# Side-chain swaps in a minibinder for the TATA-box-binding protein

A β-sheet edged with loops posed an awkward chemical problem for a small helical binder. On this face of the TATA-box-binding protein from Saprolegnia, nonpolar side chains lay among asparagines, threonines and basic residues. A binder had to cover the greasy patches without stranding the polar groups between them, and a 66-residue minibinder was the starting point.

Target sequence: MAESTEPAAPKRKYKAKVTPLASDENMTLARKRSKEKAIERAKARAEAKAKRELPPEERPMTIANIVGSFHLGVKIDLKELVLKARNVAYNPRRFSGASMRLQDPKATGVFFCSGKVVMLGLTSEEAFRTTADRLLSIVQKIGYEDAAIHYLMIHNVTASGCVGYRIRLEGLHNEHYQFSTYEPELFHGLYYRMMEPRVCFIIFVTGTVTACGAESWEDVLEGFEKLLPALEQFRLRQLPN

Starting binder sequence: MNKKLKYLYKLLAEDVWKEKLGDKPFDEEIFEKTLDVAEESEGVDKTGSPEFIGSFIELFKYVIEQ

Folding the sequences together gives this model.
């Protein structure tokens, strides 16, 4: 059992924090103390919320996309899903998943025959749970009454921000060549792969920064703060006329 | 999708590929099919946005784990 708990059990995964897998790379006691982690997350969320309400030139990052998943606990017939649900696209010759578009909040649910559902396009954690419940309700109405939400999990957070100054990307790349790719003839942004925390940043001459691939909002904020000194070191002193 | 954006998405895809599959040769067809599906799911007008980046990354992870 990959999640170390009862497989088919409805909603137990959603309520319980589940260790993904025991491993030496992640010190289990430090990473699995749920009370300490929950307190740190609550503090980080409050700080992130407060920073969002600052004027634009003082805000560090804004969440652009949250992606996550859950399992229904039952297999899904994707051809049946296309026939019985609205706004579903499925072409198995091109892709194994069926996509369903939702509004208010806007989101896309990608269903796989195994019962895995990937949720895309979310901009808040509140919308994440709400969308999972809507997708479950739709599937249950189609005839999958035993379906439930298992292993509800956020996988990555994408955010964007601006430091308010222009950046010498070639200099930044030369100083940080081990972590970055910059080929302006192919793409005008610098791709920066930060290893701790694991976050990828896409950095533009204008000072715009996109964070992607992060497992949490806290990692985005920590990574951006670690990146700032390097950006400031290569700051252009004046904007062009 | 223009060539500059496709280059960015390929950098992202190669990182995911190496993490999940190590030194196996990168499969361009899987990459291109997944990118097309992400466009269909999110809309062509979203392909230069941060929202699209996250969606593509996660779809690609799922596809190559199959």
């Amino acid at each position: 059992m990959a999640e170390s708990t009862e497989p088919a059990a409805p909603k137990r995964k959603y309520k319980a924090k589940v260790t993904p897998l025991a491993s030496d790379e992640n010190m289990t006691l430090a990473r699995k103390r749920s009370k300490e982690k929950a307190i740190e997350r609550a503090k980080a969320r409050a700080e992130a919320k407060a920073k969002r309400e600052l004027p634009p030139e003082e805000r560090p990052m804004t969440i652009a996309n949250i992606v996550g998943s859950f399992h229904l606990g039952v297999k899904i017939d994707l051809k049946e899903l296309v026939l019985k649900a609205r706004n579903v696209a499925y072409n198995p010759r091109r892709f194994s998943g069926a996509s369903m578009r939702l509004q208010d909040p806007k989101a896309t649910g990608v269903f796989f025959c195994s019962g895995k559902v990937v949720m895309l396009g979310l901009t808040s954690e509140e919308a994440f749970r709400t969308t999972a419940d809507r997708l479950l309700s739709i599937v249950q109405k189609i005839g999958y009454e035993d379906a439930a939400i298992h292993y509800l999990m956020i996988h990555n957070v994408t955010a964007s921000g601006c430091v308010g100054y222009r950046i010498r990307l070639e200099g930044l790349h030369n100083e940080h060549y081990q972590f970055s790719t910059y080929e302006p003839e192919l793409f005008h942004g610098l791709y920066y792969r930060m290893m701790e925390p694991r976050v990828c940043f896409i950095i533009f001459v204008t000072g715009t920064v996109t964070a992607c691939g992060a497992e949490s909002w806290e990692d985005v904020l920590e990574g951006f703060e670690k990146l700032l000194p390097a950006l400031e070191q290569f700051r252009l002193r004046q904007l062009p006329n | 999708m223009n060539k500059k954006l496709k280059y960015l998405y390929k950098l992202l895809a190669e990182d995911v590929w190496k993490e999940k599959l190590g030194d196996k040769p990168f499969d361009e067809e899987i990459f291109e099919k997944t990118l097309d599906v992400a466009e269909e799911s999110e809309g062509v007008d979203k392909t230069g946005s941060p929202e699209f980046i996250g969606s593509f990354i996660e779809l690609f992870k799922y596809v190559i784990e199959q």

All structures here were predicted, and every verdict on binding was computed from their interfaces rather than measured.

At the start, the binder's helix 1 lay against target L186, F187 and Y191 and formed salt bridges to R193 and R198. Helix 2 met the target near R94 and R101, while helix 3 stretched across the strands from T210 to F112. Each variant carried one swap, always in the binder, and was compared with the parent sequence, meaning the best design up to that point.

## Y7→L

Y7→L in helix 1 gave a poorer predicted binder. The tyrosine had rested against target loop residues L186 and F187, whereas the leucine variant could not be placed on the target with confidence. Leucine kept the nonpolar character, so the broad, flat ring may have been what mattered.

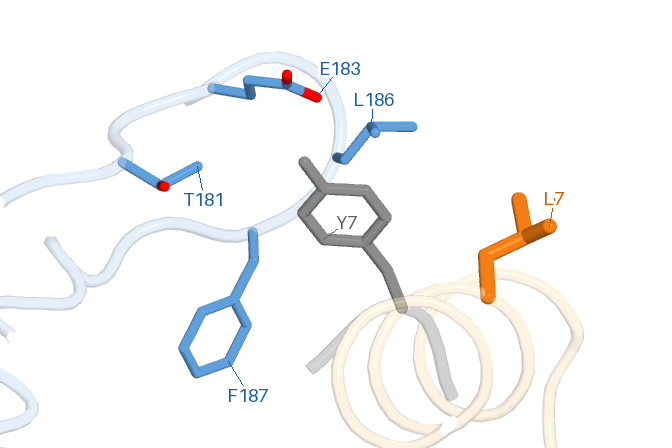
Y7→L beside target T181, E183, L186 and F187, with the old side chain in gray, the new one in orange and target residues in blue. The close-ups each come from a single predicted structure, whose polar contacts are dashed; the text counts only contacts that most of the models share.

## G54→L

With G54→L in helix 3, the design was expected to be a weaker binder. Glycine had only grazed target N65, V67, N156 and T158, and no reliable complex emerged with leucine. Sparse contact need not mean spare room: the helix probably ran too close to the sheet here for a bulky side chain.

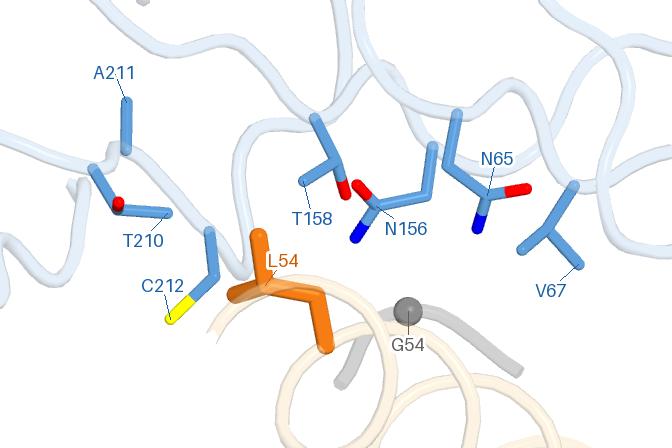
G54→L with target N65, V67, N156, T158 and T210.

## D15→G

The helix 1 swap D15→G produced a poorer predicted binder. Aspartate had hydrogen-bonded to target Y191 and formed a salt bridge with R193, while lying against both. Glycine could supply neither interaction and tends to loosen helices, and either effect might explain why the variant's position became uncertain.

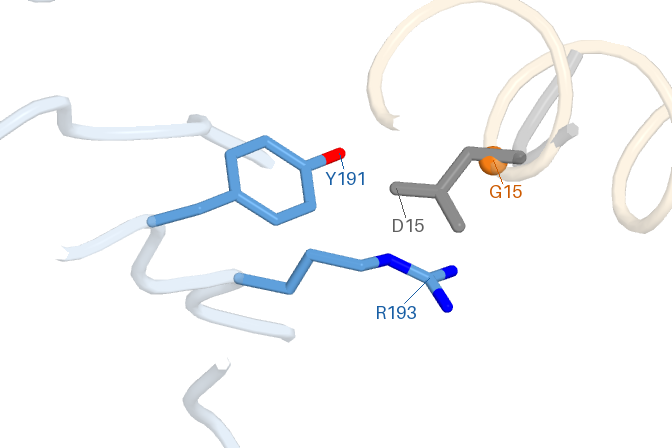
D15→G with target Y191 and R193.

## L8→F

L8→F, also in helix 1, was expected to make a weaker binder. Leucine had nestled against target F187 and I202, but the phenylalanine variant had no dependable placement. Both side chains are hydrophobic, which suggested a problem of shape, with the rigid ring perhaps too large for the space.

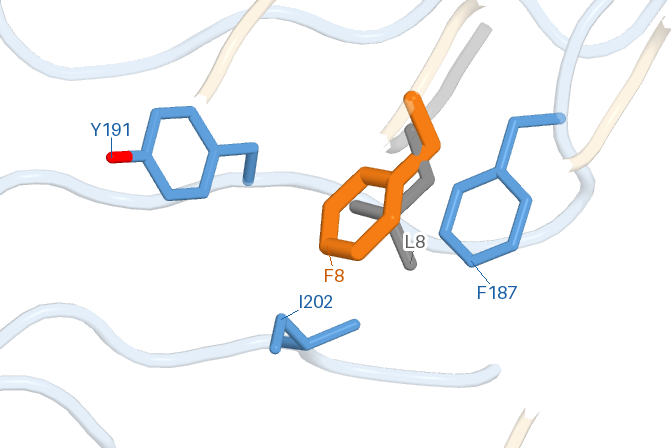
L8→F among target F187, Y191 and I202.

## L8→R

A poorer predicted binder resulted from L8→R. In place of leucine's nonpolar contact with target F187 and I202, the model offered no trustworthy arrangement. Burying a charge there would probably be costly, and arginine, like phenylalanine, may simply have needed more room.

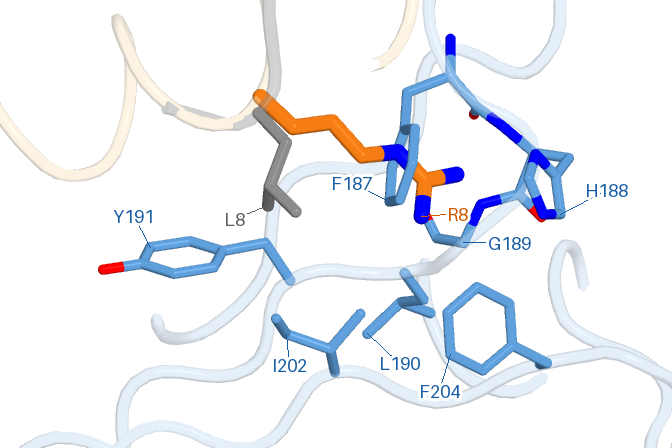
L8→R, laid onto the earlier design's pose, with target F187, Y191, I202 and F204.

## Y62→R

Y62→R, late in helix 3, yielded what was expected to be a weaker binder. Tyrosine had leaned on target F112 and K116, and with arginine the docking was unresolved. A positive charge plausibly made a poor neighbour for the lysine and a poor cover for the phenyl ring.

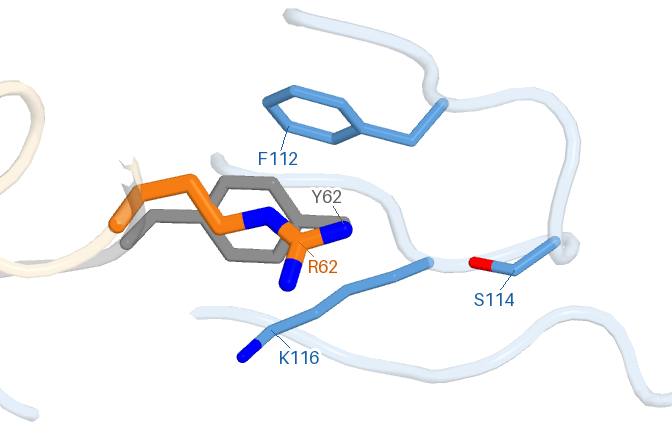
Y62→R with target F112, S114 and K116.

## Y7→E

The Y7→E variant was a poorer predicted binder. It gave up the ring that had covered target L186 and F187, and no convincing complex formed. A carboxylate offers little to nonpolar neighbours, but since leucine had also fared worse, loss of the ring was the simpler shared explanation.

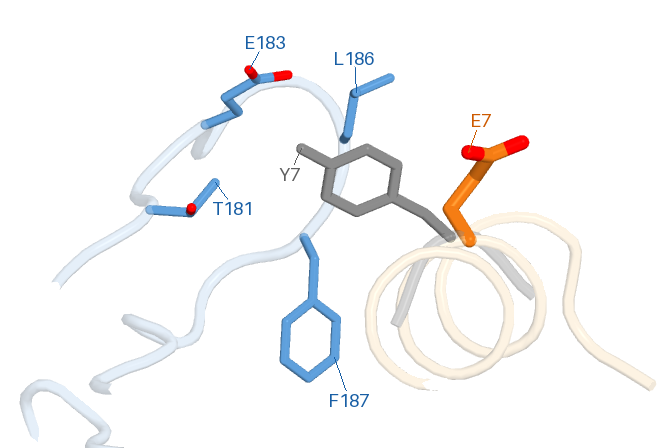
Y7→E with target T181, E183, L186 and F187.

## L11→T

After L11→T in helix 1, a weaker binder was expected. Leucine had sat against the ring of target Y191, whereas the threonine variant lacked a well-defined binding position. Threonine is shorter, more polar and less comfortable in a helix, so it may have failed to maintain that contact.

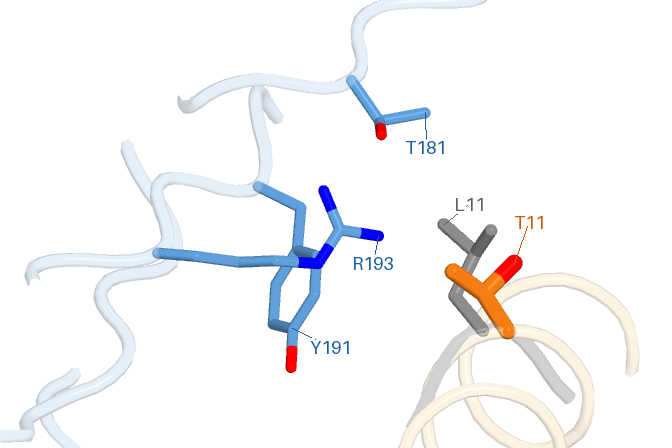
L11→T with target T181, Y191 and R193.

## L11→F

L11→F made for a poorer predicted binder. Although phenylalanine could in principle have replaced leucine against target Y191, the complex was too uncertain to show it. With both a smaller and a larger residue faring worse, leucine's size and shape seemed well matched to the spot. None of the swaps so far was kept.

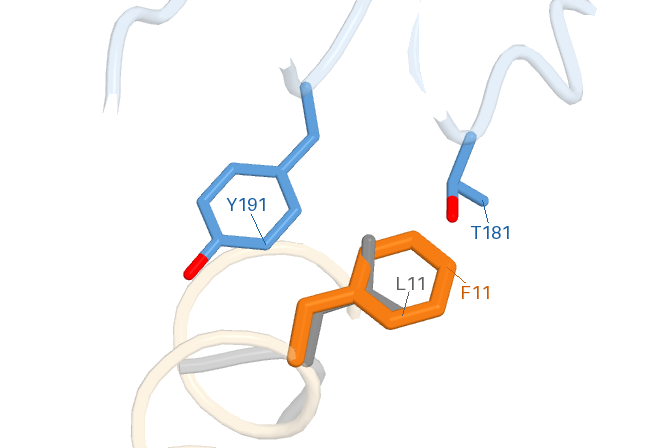
L11→F with target T181 and Y191.

## P50→V

P50→V, near the beginning of helix 3, gave a better predicted binder and became the parent sequence. Proline had touched target A64 and T210; valine kept T210 and exchanged A64 for I202, whose branched hydrocarbon probably suited it well.

Contacts shifted elsewhere too. Binder E58 came against target N156, while binder S41 gained a hydrogen bond to S99 and traded its backbone bond with R101 for one with T108. The benefit may therefore have included a resettling of the binder.

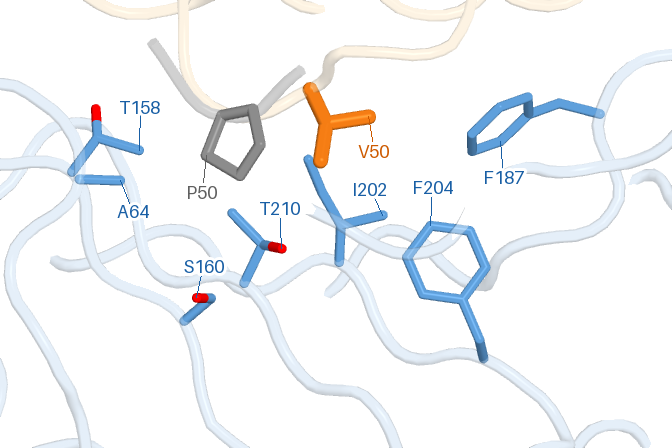
P50→V with target A64, F187, I202, F204 and T210.

## E42→T

With E42→T in helix 2, the variant was expected to be a stronger binder, and the swap was carried forward. Glutamate had merely brushed target L120 and G121, whereas threonine settled against L120. A compact side chain bearing a methyl group likely suited that leucine better than a long, charged one.

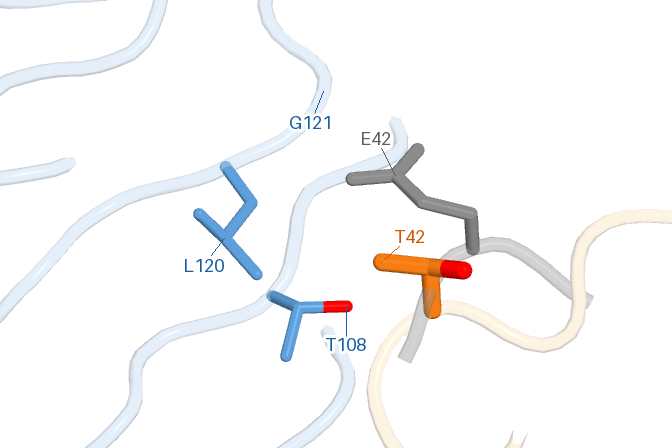
E42→T with target T108, L120 and G121.

## V37→M

The helix 2 swap V37→M led to a poorer predicted binder and was dropped. Methionine contacted target F95 just as valine had, while binder E51 lost its backbone hydrogen bond to target N65. The longer side chain may have nudged the binder out of position, though the local contacts did not explain the result.

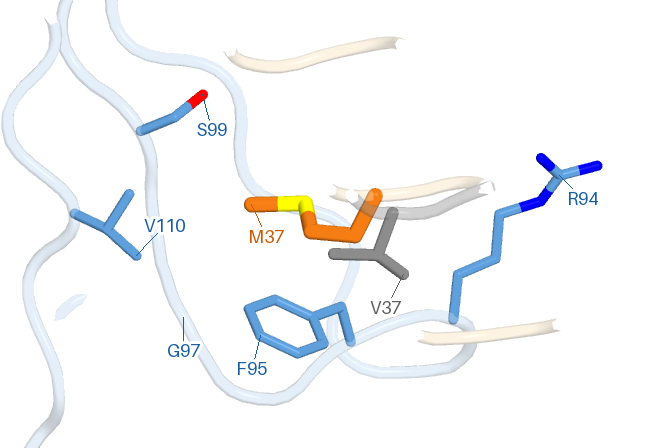
V37→M with target R94, F95, S99 and V110.

## Y62→L

A better predicted binder came from Y62→L, which joined the parent sequence. In the parent, tyrosine's remaining partner was target F112. Leucine retained it and added V118, and binder L59 came against target L120. Taken with the arginine result, this suggested that position 62 favoured a moderately sized hydrophobic group that could sit close to the sheet.

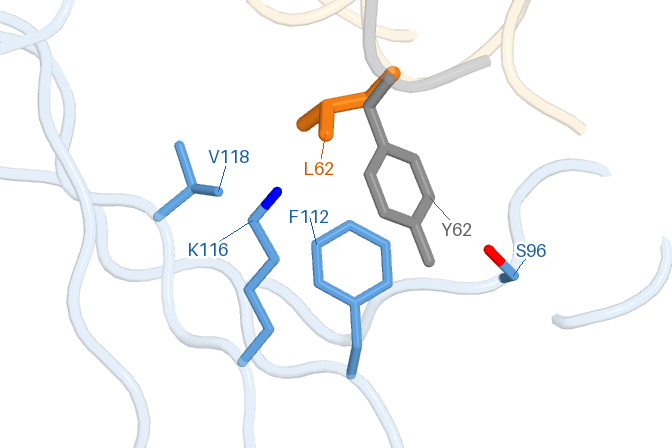
Y62→L with target S96, F112, K116 and V118.

## S55→P

S55→P in helix 3 was expected to give a weaker binder and was not kept. Serine had hydrogen-bonded to target N65 and touched L120. Proline lay against N65, V67 and L120, and binder S41 picked up a backbone bond to target T108, but the hydrogen bond to N65 was gone. That loss, or the strain of proline within a helix, probably outweighed the added contact.

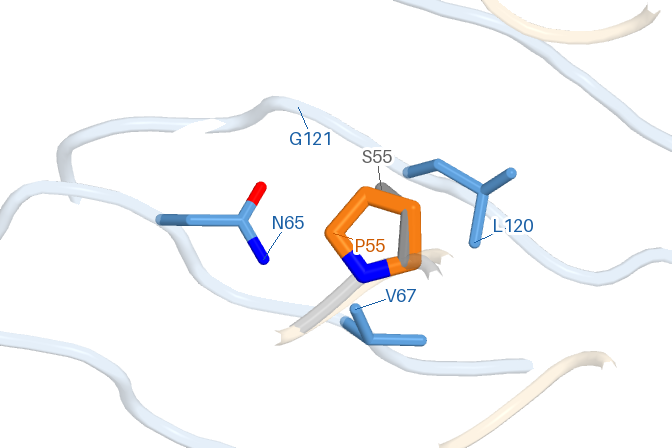
S55→P with target N65, V67, L120 and G121.

## L12→R

The L12→R variant, altered in helix 1, was a better predicted binder and became the parent sequence. Leucine had met only target Y191, while arginine also reached C200. Elsewhere, binder L11 gained contact with target T181, binder D36 with R94, and binder T42 with T108. Arginine formed no salt bridge, so its length was a likelier asset than its charge.

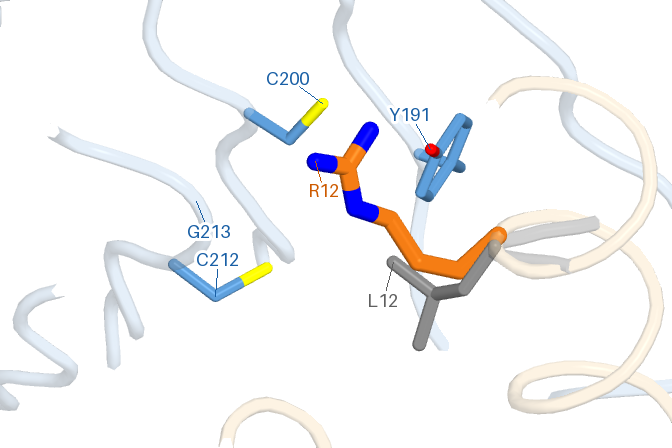
L12→R with target Y191, C200, C212 and G213.

## S41→T

S41→T in helix 2 gave a comparable predicted binder, so serine stayed. Threonine preserved the backbone hydrogen bond to target R101, which had by then returned, but touched S99 without hydrogen-bonding to it. Binder D36 and V37 stopped packing against target R94, and binder T42 left T108. The contacts did not explain why these losses cost so little.

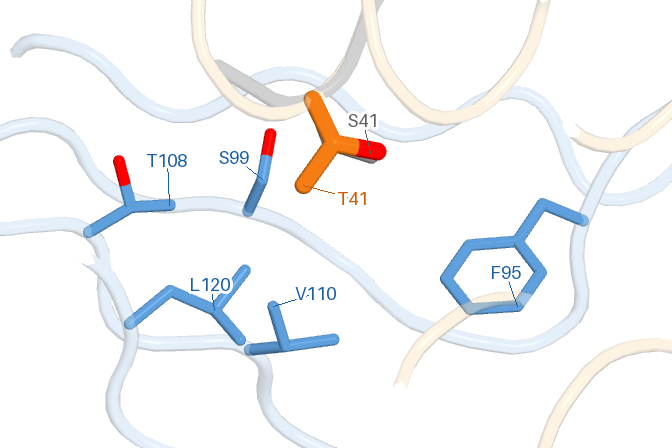
S41→T with target F95, S99, T108, V110 and L120.

## R12→Y

With R12→Y, the design was expected to be neither a stronger nor a weaker binder, and arginine was retained. Tyrosine kept the contacts with target Y191 and C200 and added C212, while binder L8 lost touch with Y191. That an uncharged ring served about equally well supported the inference that reach mattered more than charge here.

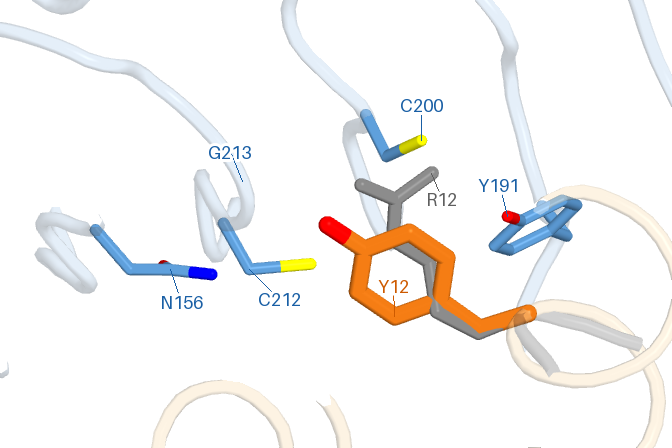
R12→Y with target N156, Y191, C200, C212 and G213.

## L5→I

L5→I in helix 1 left an essentially equivalent predicted binder and was not adopted. Leucine had made no consistent contact with the target, and isoleucine only skimmed F187. Binder L59 lost its contact with target F95, without evident cost. Position 5 appeared too peripheral for so conservative a swap to matter.

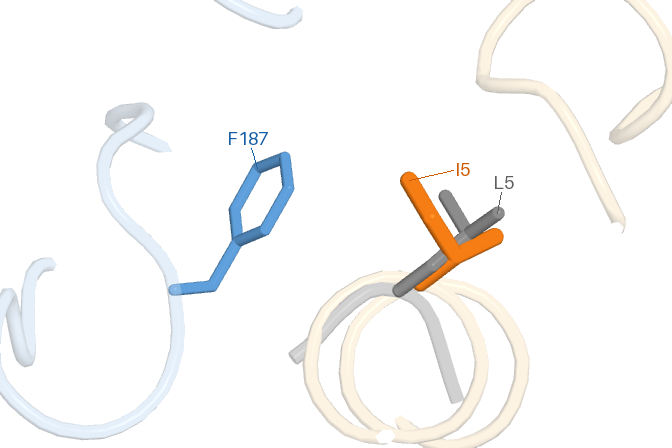
L5→I with target F187.

## The resulting design

The best design combined P50→V, E42→T, Y62→L and L12→R. It was a far better predicted binder than the starting sequence, and its interface was modelled with confidence.

Final binder sequence: MNKKLKYLYKLRAEDVWKEKLGDKPFDEEIFEKTLDVAEESTGVDKTGSVEFIGSFIELFKLVIEQ

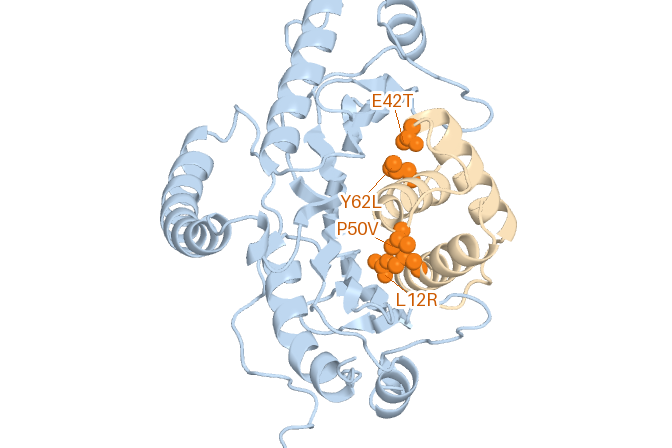
The whole final complex, with the target in pale blue, the binder in pale orange and side chains that differ from the start as orange spheres.

## What this target wants from a binder

Along helix 1, the predictions favoured closely fitted side chains over target L186, F187, Y191 and I202: tyrosine at binder position 7 and leucines at 8 and 11. They also favoured aspartate at 15, paired with target Y191 and R193, and a far-reaching residue at 12, either arginine or tyrosine, that extended to C200.

In helices 2 and 3, compact side chains did well: valine at 37 against target F95, threonine at 42 near T108 and L120, valine at 50 against T210, and leucine at 62 on F112. Where helix 3 crossed the target's asparagines, the models preferred glycine at 54, whose backbone finally bonded to N156, and serine at 55, bonded to N65. The final interface also held salt bridges from binder E19 to target R198 and from binder D36 and E40 to target R94, although no swap tested them.

The predictions argued against extra bulk at binder positions 8, 11, 37 and 54, and against charge at 7, 8 and 62. They likewise disfavoured smaller residues at 7 and 11, and giving up the polar partners at 15 and 55. Overall, they favoured nonpolar groups sized to each patch, with the hydrogen bonds between those patches preserved.